# Changing a minibinder for a Copia-like domain protein

The target is the retrotransposon Copia-like N-terminal domain-containing protein from *Ceratopteris richardii*.

Target sequence: MANVDGMSQLTSDKLDKNNFHAWRFRMTNFLMGKGYWKYIEGENENALQLPERNRTADQVRAYEEWNQGARKIMYWLSVSIHDNMIGHIQDAKTPKEAWNSLVTLYETIATCRFRCGSGKAYHYLQRYS

Starting binder: NSNEDLSPEEREAQKEEVRKRAKIVWKKYIEKKAAAQGGSITEAAKELMMELLEENLEEEFESEEFSFEDAMEDIEAMQ

Backbone model:
Amino acid sequence: MANVDGMSQLTSDKLDKNNFHAWRFRMTNFLMGKGYWKYIEGENENALQLPERNRTADQVRAYEEWNQGARKIMYWLSVSIHDNMIGHIQDAKTPKEAWNSLVTLYETIATCRFRCGSGKAYHYLQRYS
Amino acid sequence: NSNEDLSPEEREAQKEEVRKRAKIVWKKYIEKKAAAQGGSITEAAKELMMELLEENLEEEFESEEFSFEDAMEDIEAMQ
């Protein structure tokens, strides 16, 4: 039950040009609640490197844990966007890259759209009167 | 005619002017965002942004509330 409520809203109400702020809020809080926000903003932003020689057990464990976490985030992002947007993030080398691509795209659209008068609320009310 | 009458051709010319001006401003804005992210935005992503912005603009052209003056004001505000 715990994981169903955490992702169900993001899976059913996928990111699009009209819900960016809600999607960003929900996904941000979801990642923070899972302890994965450090991949977007924090010590895990960069992919860990594993040396070719003289590897320690700690280095191997950290490398594997970083990659496991990165794959979880990529999955969560992928199920929160429409299928035709998968190609937009599939080549990202880090979760931060994928996040930035999505956020920049939809924030730009939200910022650059035109507004006339009272907007959709006014137009909606006129149609139903 | 009882109000200022732009021919269909004149209205299409207004829309084309908005398209030209908006694209210039959007390209500059997108490049600024890309520079702020250290070049992490791909050319494919920039092209997708332009396509979605153009789609939104065409939707605005179809709106009964669309105004050339408002659109030009919005473009100026983005510069």

None of these binders has been made or tested, so every structure and binding effect is a prediction.

## Trp26Met/Glu59Gly

The binder is changed by Trp26Met/Glu59Gly, and predicted binding falls far below that of the template (the best design so far, here the starting binder). In the template, Trp26 in helix 1 rests against target Cys112, and Glu59 in helix 2 forms a salt bridge with target Lys17. The variant cannot be placed reliably, and either change could be responsible.

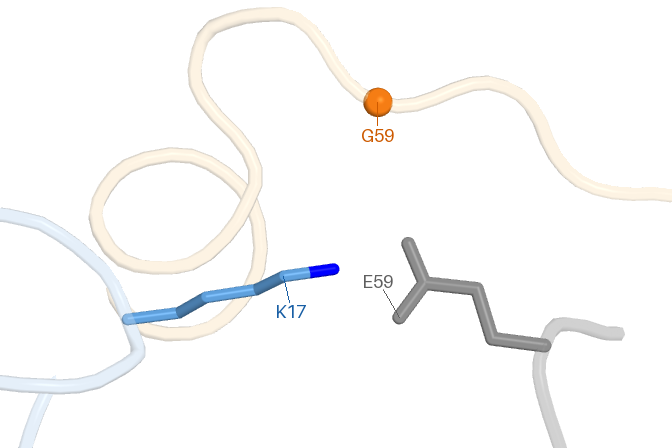
Glu59Gly near target Lys17, overlaid on the template's pose, with the old side chain gray, the new orange and target residues blue. Only one of the repeated predictions is pictured each time, with dashes for its possible hydrogen bonds; the discussion ignores those that don't recur across predictions.

## Glu65Tyr/Asp70Glu

The Glu65Tyr/Asp70Glu variant is predicted to bind far less tightly than the template. Loop residue Glu65 and helix 3 residue Asp70 only graze target Cys116. Such light contacts do not explain the drop, and the variant offers no dependable structure to inspect.

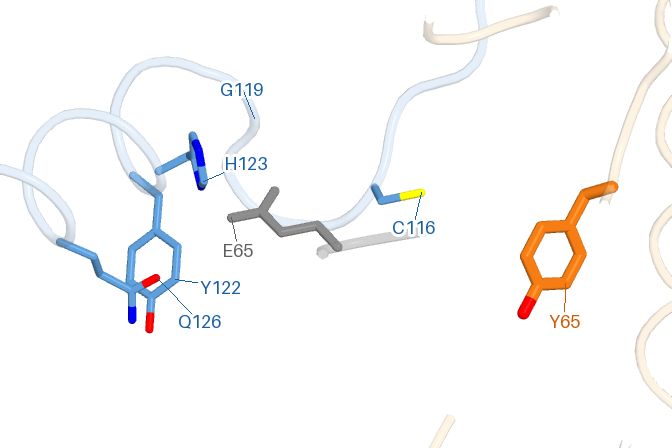
Glu65Tyr overlaid on the template's pose, near target Cys116, Tyr122 and His123.

## Asn56Asp

The computed outcome of Asn56Asp is a large loss of binding. Binder Asn56 hydrogen bonds to target Lys17. Aspartate could in principle form a salt bridge there, yet in this template the change leaves no convincing bound arrangement. The contacts do not reveal why.

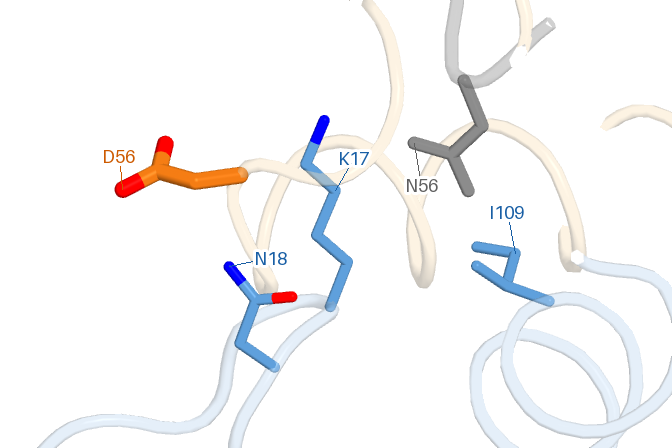
Asn56Asp overlaid on the template's pose, near target Lys17, Asn18 and Ile109.

## Trp26Asn

The binder takes Trp26Asn, and a severe impairment of predicted binding follows. A small polar amide replaces the broad ring that lies on target Cys112, and the binder's placement becomes uncertain. Both variants lacking Trp26 fare badly, suggesting that its large aromatic surface matters.

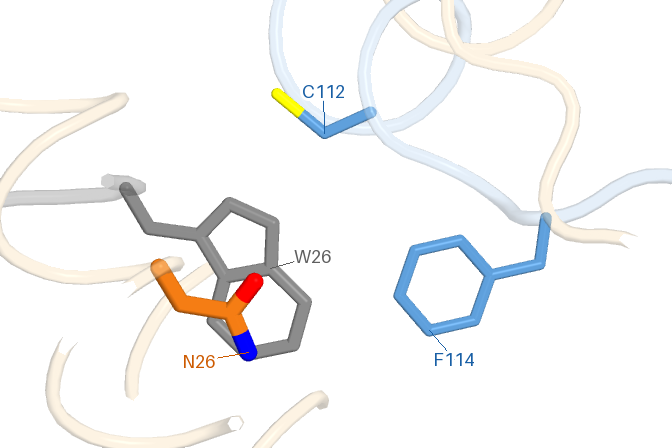
Trp26Asn overlaid on the template's pose, beside target Cys112 and Phe114.

## Ala45Tyr/Asn56Trp

The Ala45Tyr/Asn56Trp variant is expected to bind much more weakly than the template. Binder Ala45 brushes target His88, while Asn56 hydrogen bonds to target Lys17. Two bulky rings on helix 2 may crowd the interface, but without a trustworthy pose that remains a guess.

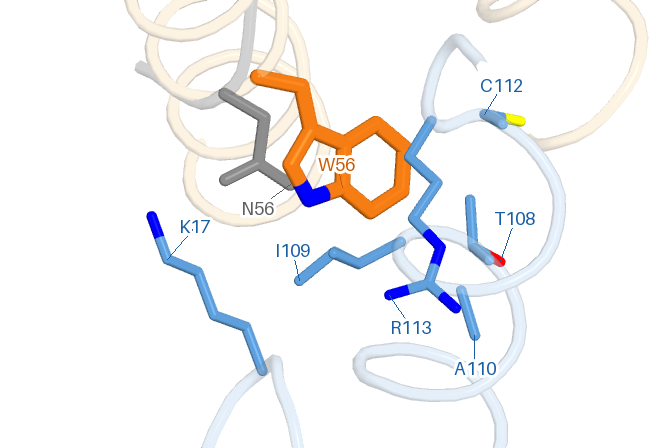
Asn56Trp overlaid on the template's pose, near target Lys17, Ile109 and Arg113.

## Glu65Ile

The modelled outcome of Glu65Ile is a steep loss of binding. Binder Glu65 hardly reaches target Cys116, yet replacing it alone leaves the docking unresolved. Since the tyrosine variant also suffers, this loop may prefer a polar or charged residue.

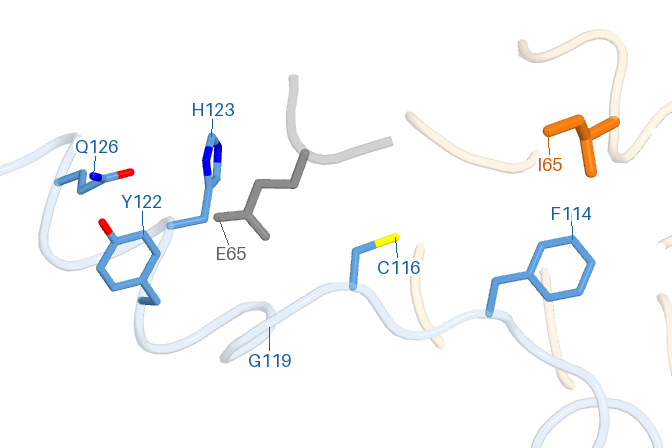
Glu65Ile overlaid on the template's pose, near target Phe114, Cys116 and Tyr122.

## Met78Tyr

Changing the binder by Met78Tyr impairs predicted binding. Met78, in helix 3, sits against target Cys112, whereas the variant has no reliable placement. A rigid aromatic ring may fit here less easily than an aliphatic chain.

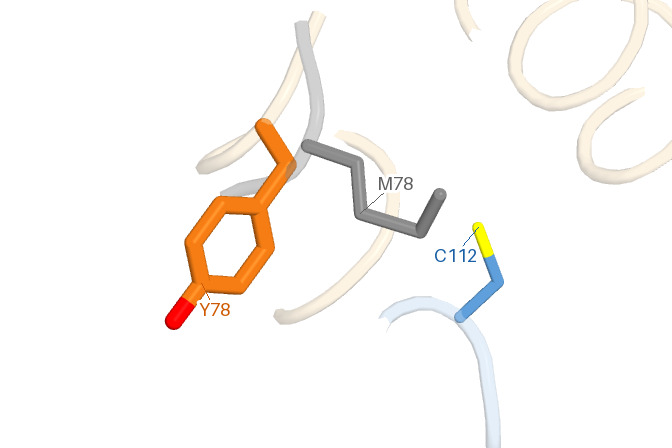
Met78Tyr overlaid on the template's pose, beside target Cys112.

## Glu60Ala

The Glu60Ala variant is predicted to bind more tightly than the template, and replaces it. Both side chains contact target Phe114 from helix 2, but alanine does so without holding a charge beside a hydrophobic ring, which may explain the gain.

The binder also shifts. Its Ser40 gains a hydrogen bond to target Glu97, and its Lys33 and Ile41 settle against target Glu107 and Asn100. Binder Leu52 loses target Leu105, and Glu59 loses its salt bridge.

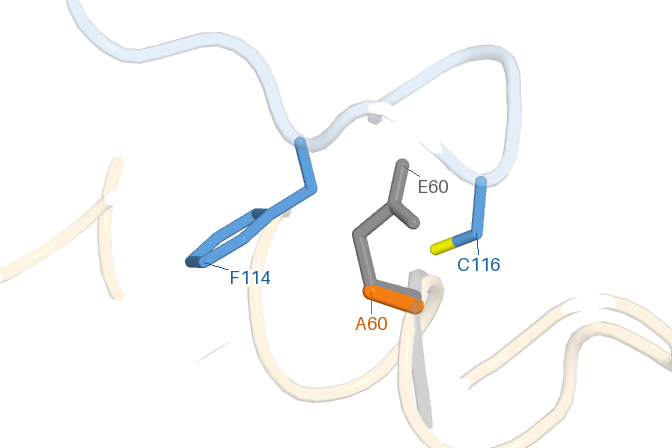
Glu60Ala near target Phe114 and Cys116, with the old binder overlaid on the new pose.

## Ala45Leu/Asn56Asp

The computed outcome of Ala45Leu/Asn56Asp is a gain in binding, so both changes join the template. Leu45 keeps alanine's contact with target Ser101 and extends to the hydrophobic Leu105. Binder position 56 leaves target Phe114 and Ala121 to form salt bridges with Lys17 and Arg113.

As the pose adjusts, binder Val18 and Ala22 meet target Phe114, and Glu59 regains its bridge. Asn56Asp alone was very damaging in the starting binder, so its effect apparently depends on its surroundings. Neither change can take sole credit.

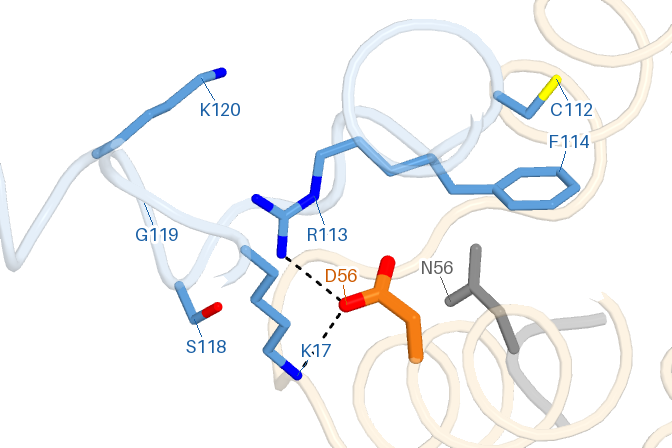
Asn56Asp near target Lys17, Arg113 and Phe114.

## Asp56Ile/Met78Leu

The binder is changed by Asp56Ile/Met78Leu, and predicted binding suffers badly. Ile56 gives up both salt bridges and lies against target Phe114 and Leu125. Leu78 keeps target Cys112 but loses Phe114, as do binder Val18 and Ala22 in the altered pose. The missing charge pairs are a plausible cause, though this variant does not isolate them.

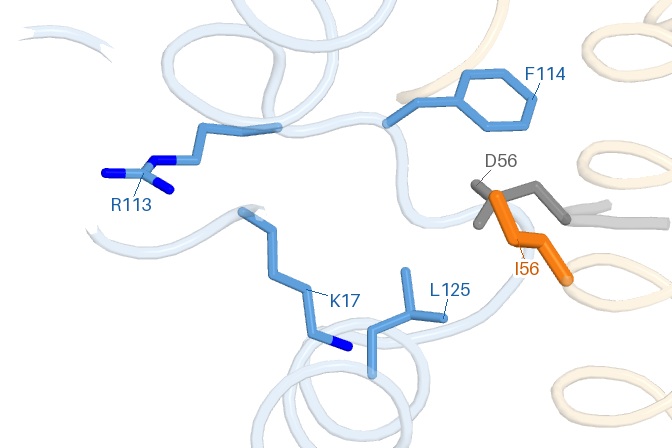
Asp56Ile with target Lys17, Arg113, Phe114 and Leu125.

## Leu45Asn

The Leu45Asn variant is expected to bind about as well as the template, which keeps leucine. Asn45 exchanges packing against target Ser101 and Leu105 for a hydrogen bond to target His88. This partly polar patch seems to accept either kind of interaction.

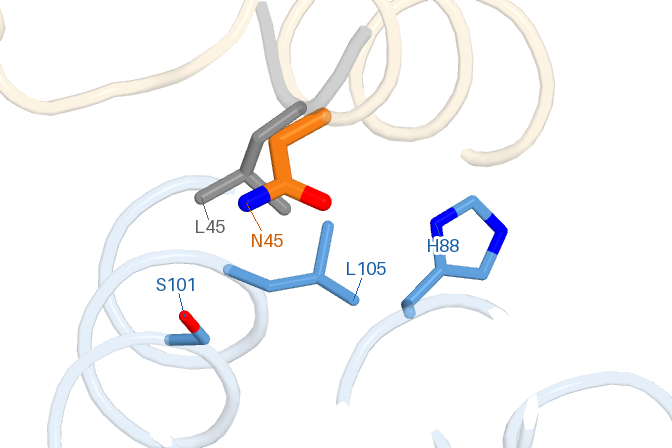
Leu45Asn with target His88, Ser101 and Leu105.

## Met49Val/Phe66Glu

The modelled outcome of Met49Val/Phe66Glu is a loss of binding. In helix 2, Met49 spans target Thr104, Leu105 and Thr108, but the shorter valine misses Thr104. Loop position 66 only skims the target with either residue. The binder also moves, separating its Asp70 from target Arg115. Lost reach at position 49 may contribute, although the loop change could matter too.

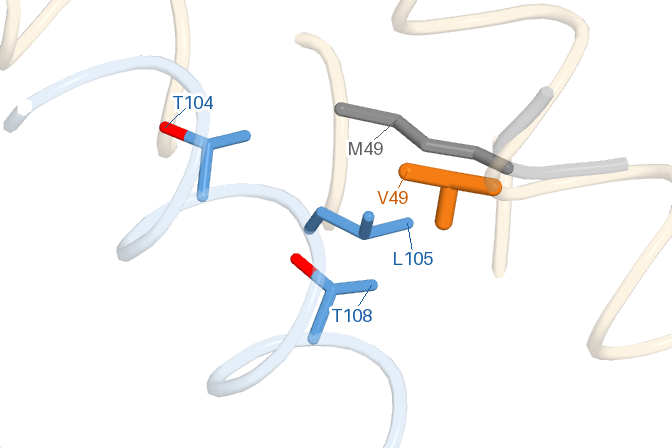
Met49Val with target Thr104, Leu105 and Thr108.

## Met49Ile/Leu53Tyr

With Met49Ile/Leu53Tyr in the binder, predicted binding weakens. Like valine, Ile49 falls short of target Thr104. Tyr53 retains leucine's contacts with target Ile109 and Cys112 and adds a hydrogen bond to the backbone of target Thr108. An extra bond does not guarantee a gain, and the shared loss of Thr104 hints that methionine's length is useful.

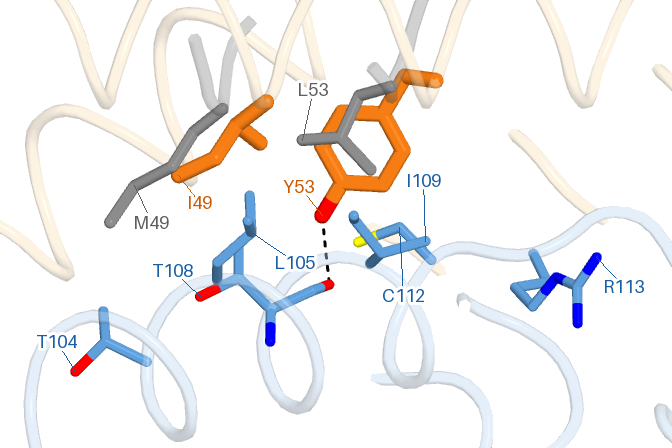
Leu53Tyr and Met49Ile near target Thr104, Thr108, Ile109 and Cys112.

## Ala71Gly/Asp74Val

The Ala71Gly/Asp74Val variant is predicted to bind much like the template and is not carried forward. In helix 3, Gly71 loses most of alanine's contact with target Phe114. Val74 stays on that ring but drops aspartate's salt bridge and backbone hydrogen bond to target Arg115. Valine's hydrophobic surface may offset these losses.

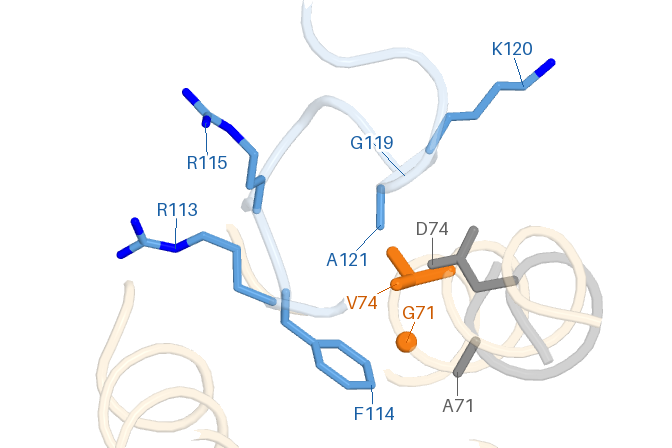
Asp74Val and Ala71Gly near target Arg113, Phe114 and Arg115.

## Ile41Tyr/Ser63Tyr

The computed outcome of Ile41Tyr/Ser63Tyr is a large loss of binding. Both positions lie in binder loops, with Ile41 against target Thr104 and Ser63 just reaching target Cys116 and Gly117. No credible complex emerges for the variant. One or both loops may accommodate a large ring poorly.

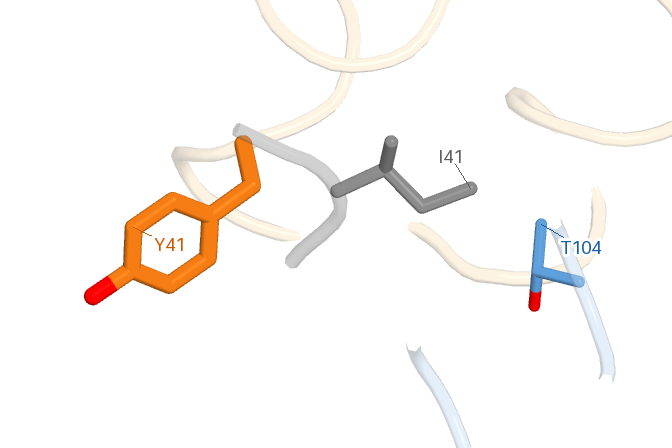
Ile41Tyr overlaid on the template's pose, beside target Thr104.

## Tyr29Asp

The binder is changed by Tyr29Asp, and weaker predicted binding follows. From helix 1, Tyr29 covers target Thr108, Thr111 and Cys112. Aspartate makes only glancing contact with Thr108 and Cys112, suggesting that a short, charged side chain cannot replace the ring's broad packing surface.

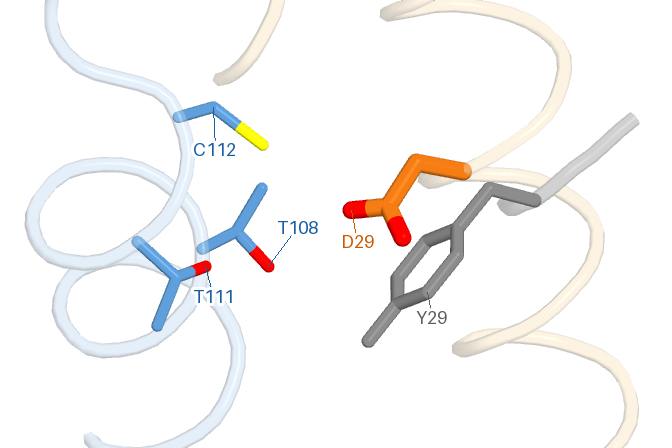
Tyr29Asp with target Thr108, Thr111 and Cys112.

## Glu51Lys/Met78Leu

The Glu51Lys/Met78Leu variant is expected to bind more strongly than the template, and both changes are kept. Leu78 lies on target Thr111 and Cys112, where methionine touched Cys112 and Phe114. Position 51, in helix 2, makes no lasting target contact with either residue.

Leucine may fit the end of the target helix better, while the charge reversal could act indirectly. Met78Leu also appeared in the much poorer variant with Asp56Ile, so it does not ensure a gain.

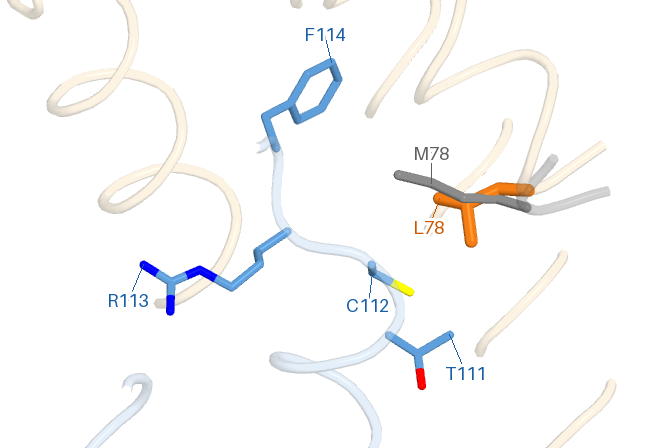
Met78Leu with target Thr111, Cys112, Arg113 and Phe114.

## Leu48Tyr/Leu78Ile

The modelled outcome of Leu48Tyr/Leu78Ile is no real change in binding, and the template stands. In helix 2, Tyr48 keeps target His88 and Leu105, adds Met85 and hydrogen bonds to Asn84. Meanwhile, Ile78 loses target Thr111, and binder Trp26 loses a hydrogen bond to the backbone of target Cys112. The gains and losses may cancel.

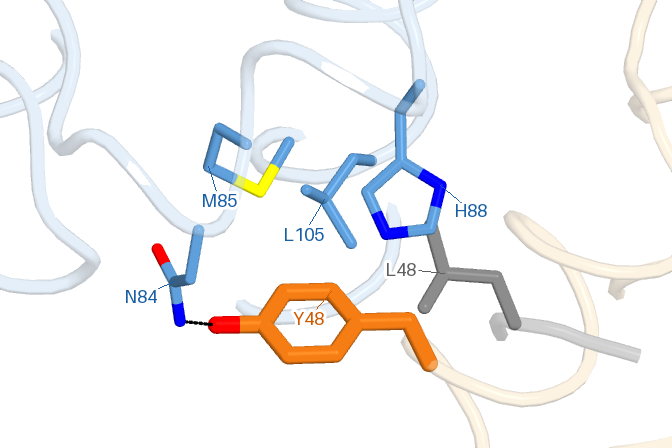
Leu48Tyr with target Asn84, Met85, His88 and Leu105.

## Asp74Tyr

Giving the binder Asp74Tyr impairs predicted binding. Tyrosine spreads over target Cys112, Arg113 and Phe114 but surrenders the salt bridge and backbone hydrogen bond to Arg115. Binder Glu73 loses its bridge to that arginine too. The Val74 variant tolerated losing aspartate, so tyrosine's bulk or the loss of the Glu73 bridge may make the difference.

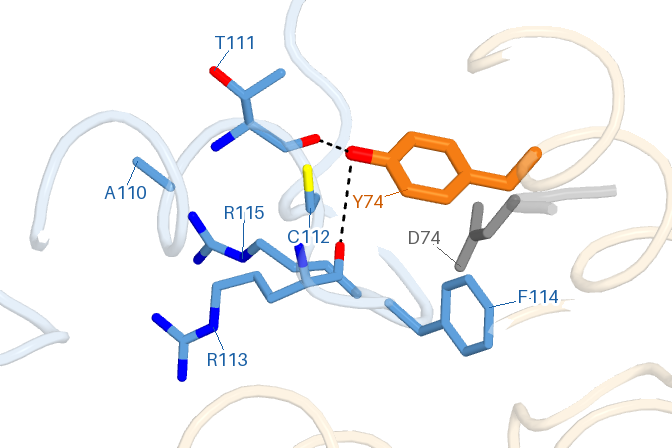
Asp74Tyr near target Cys112, Arg113, Phe114 and Arg115.

## The final design: Ala45Leu/Glu51Lys/Asn56Asp/Glu60Ala/Met78Leu

The best design carries these five changes. Its interface is modelled with confidence, and it is predicted to bind far better than the starting binder.

Final sequence: NSNEDLSPEEREAQKEEVRKRAKIVWKKYIEKKAAAQGGSITEALKELMMKLLEEDLEEAFESEEFSFEDAMEDIEALQ

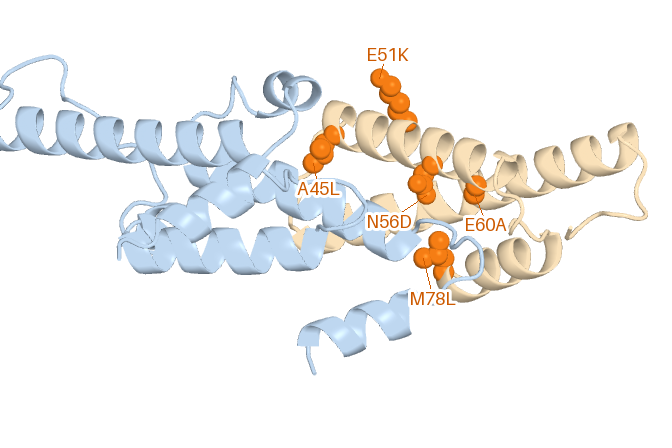
The final complex, with the target pale blue, the binder pale orange and the changed side chains as orange spheres.

## What this target wants from a binder

The predictions favor broad hydrophobic cover along the target helix from Thr104 to Cys112. The binder supplies it with aromatic rings at 26 and 29, a long methionine at 49, and aliphatic side chains at 41, 52, 53 and 78. Positions 45 and 48 look more tolerant, with variants carrying asparagine and tyrosine, respectively, about matching leucine.

Around target Phe114, the favored surface is mostly nonpolar, formed by binder Val18, Ala22, Trp26, Leu57, Ala71 and Ile75, and alanine is preferred to glutamate at 60. Acidic residues meet the target's positive charges: binder Asp56 pairs with Lys17 and Arg113, Glu59 with Lys17, and Glu73 and Asp74 with Arg115. Asp56 appears in a gain only alongside Leu45 and Ala60.

The predictions argue against shrinking binder positions 26 and 29, placing tyrosine at 74 or 78, or making loop position 65 hydrophobic. Paired changes suggest, less certainly, avoiding short branched residues at 49, hydrophobic residues at 56, and large rings in the loops at 41 and 63.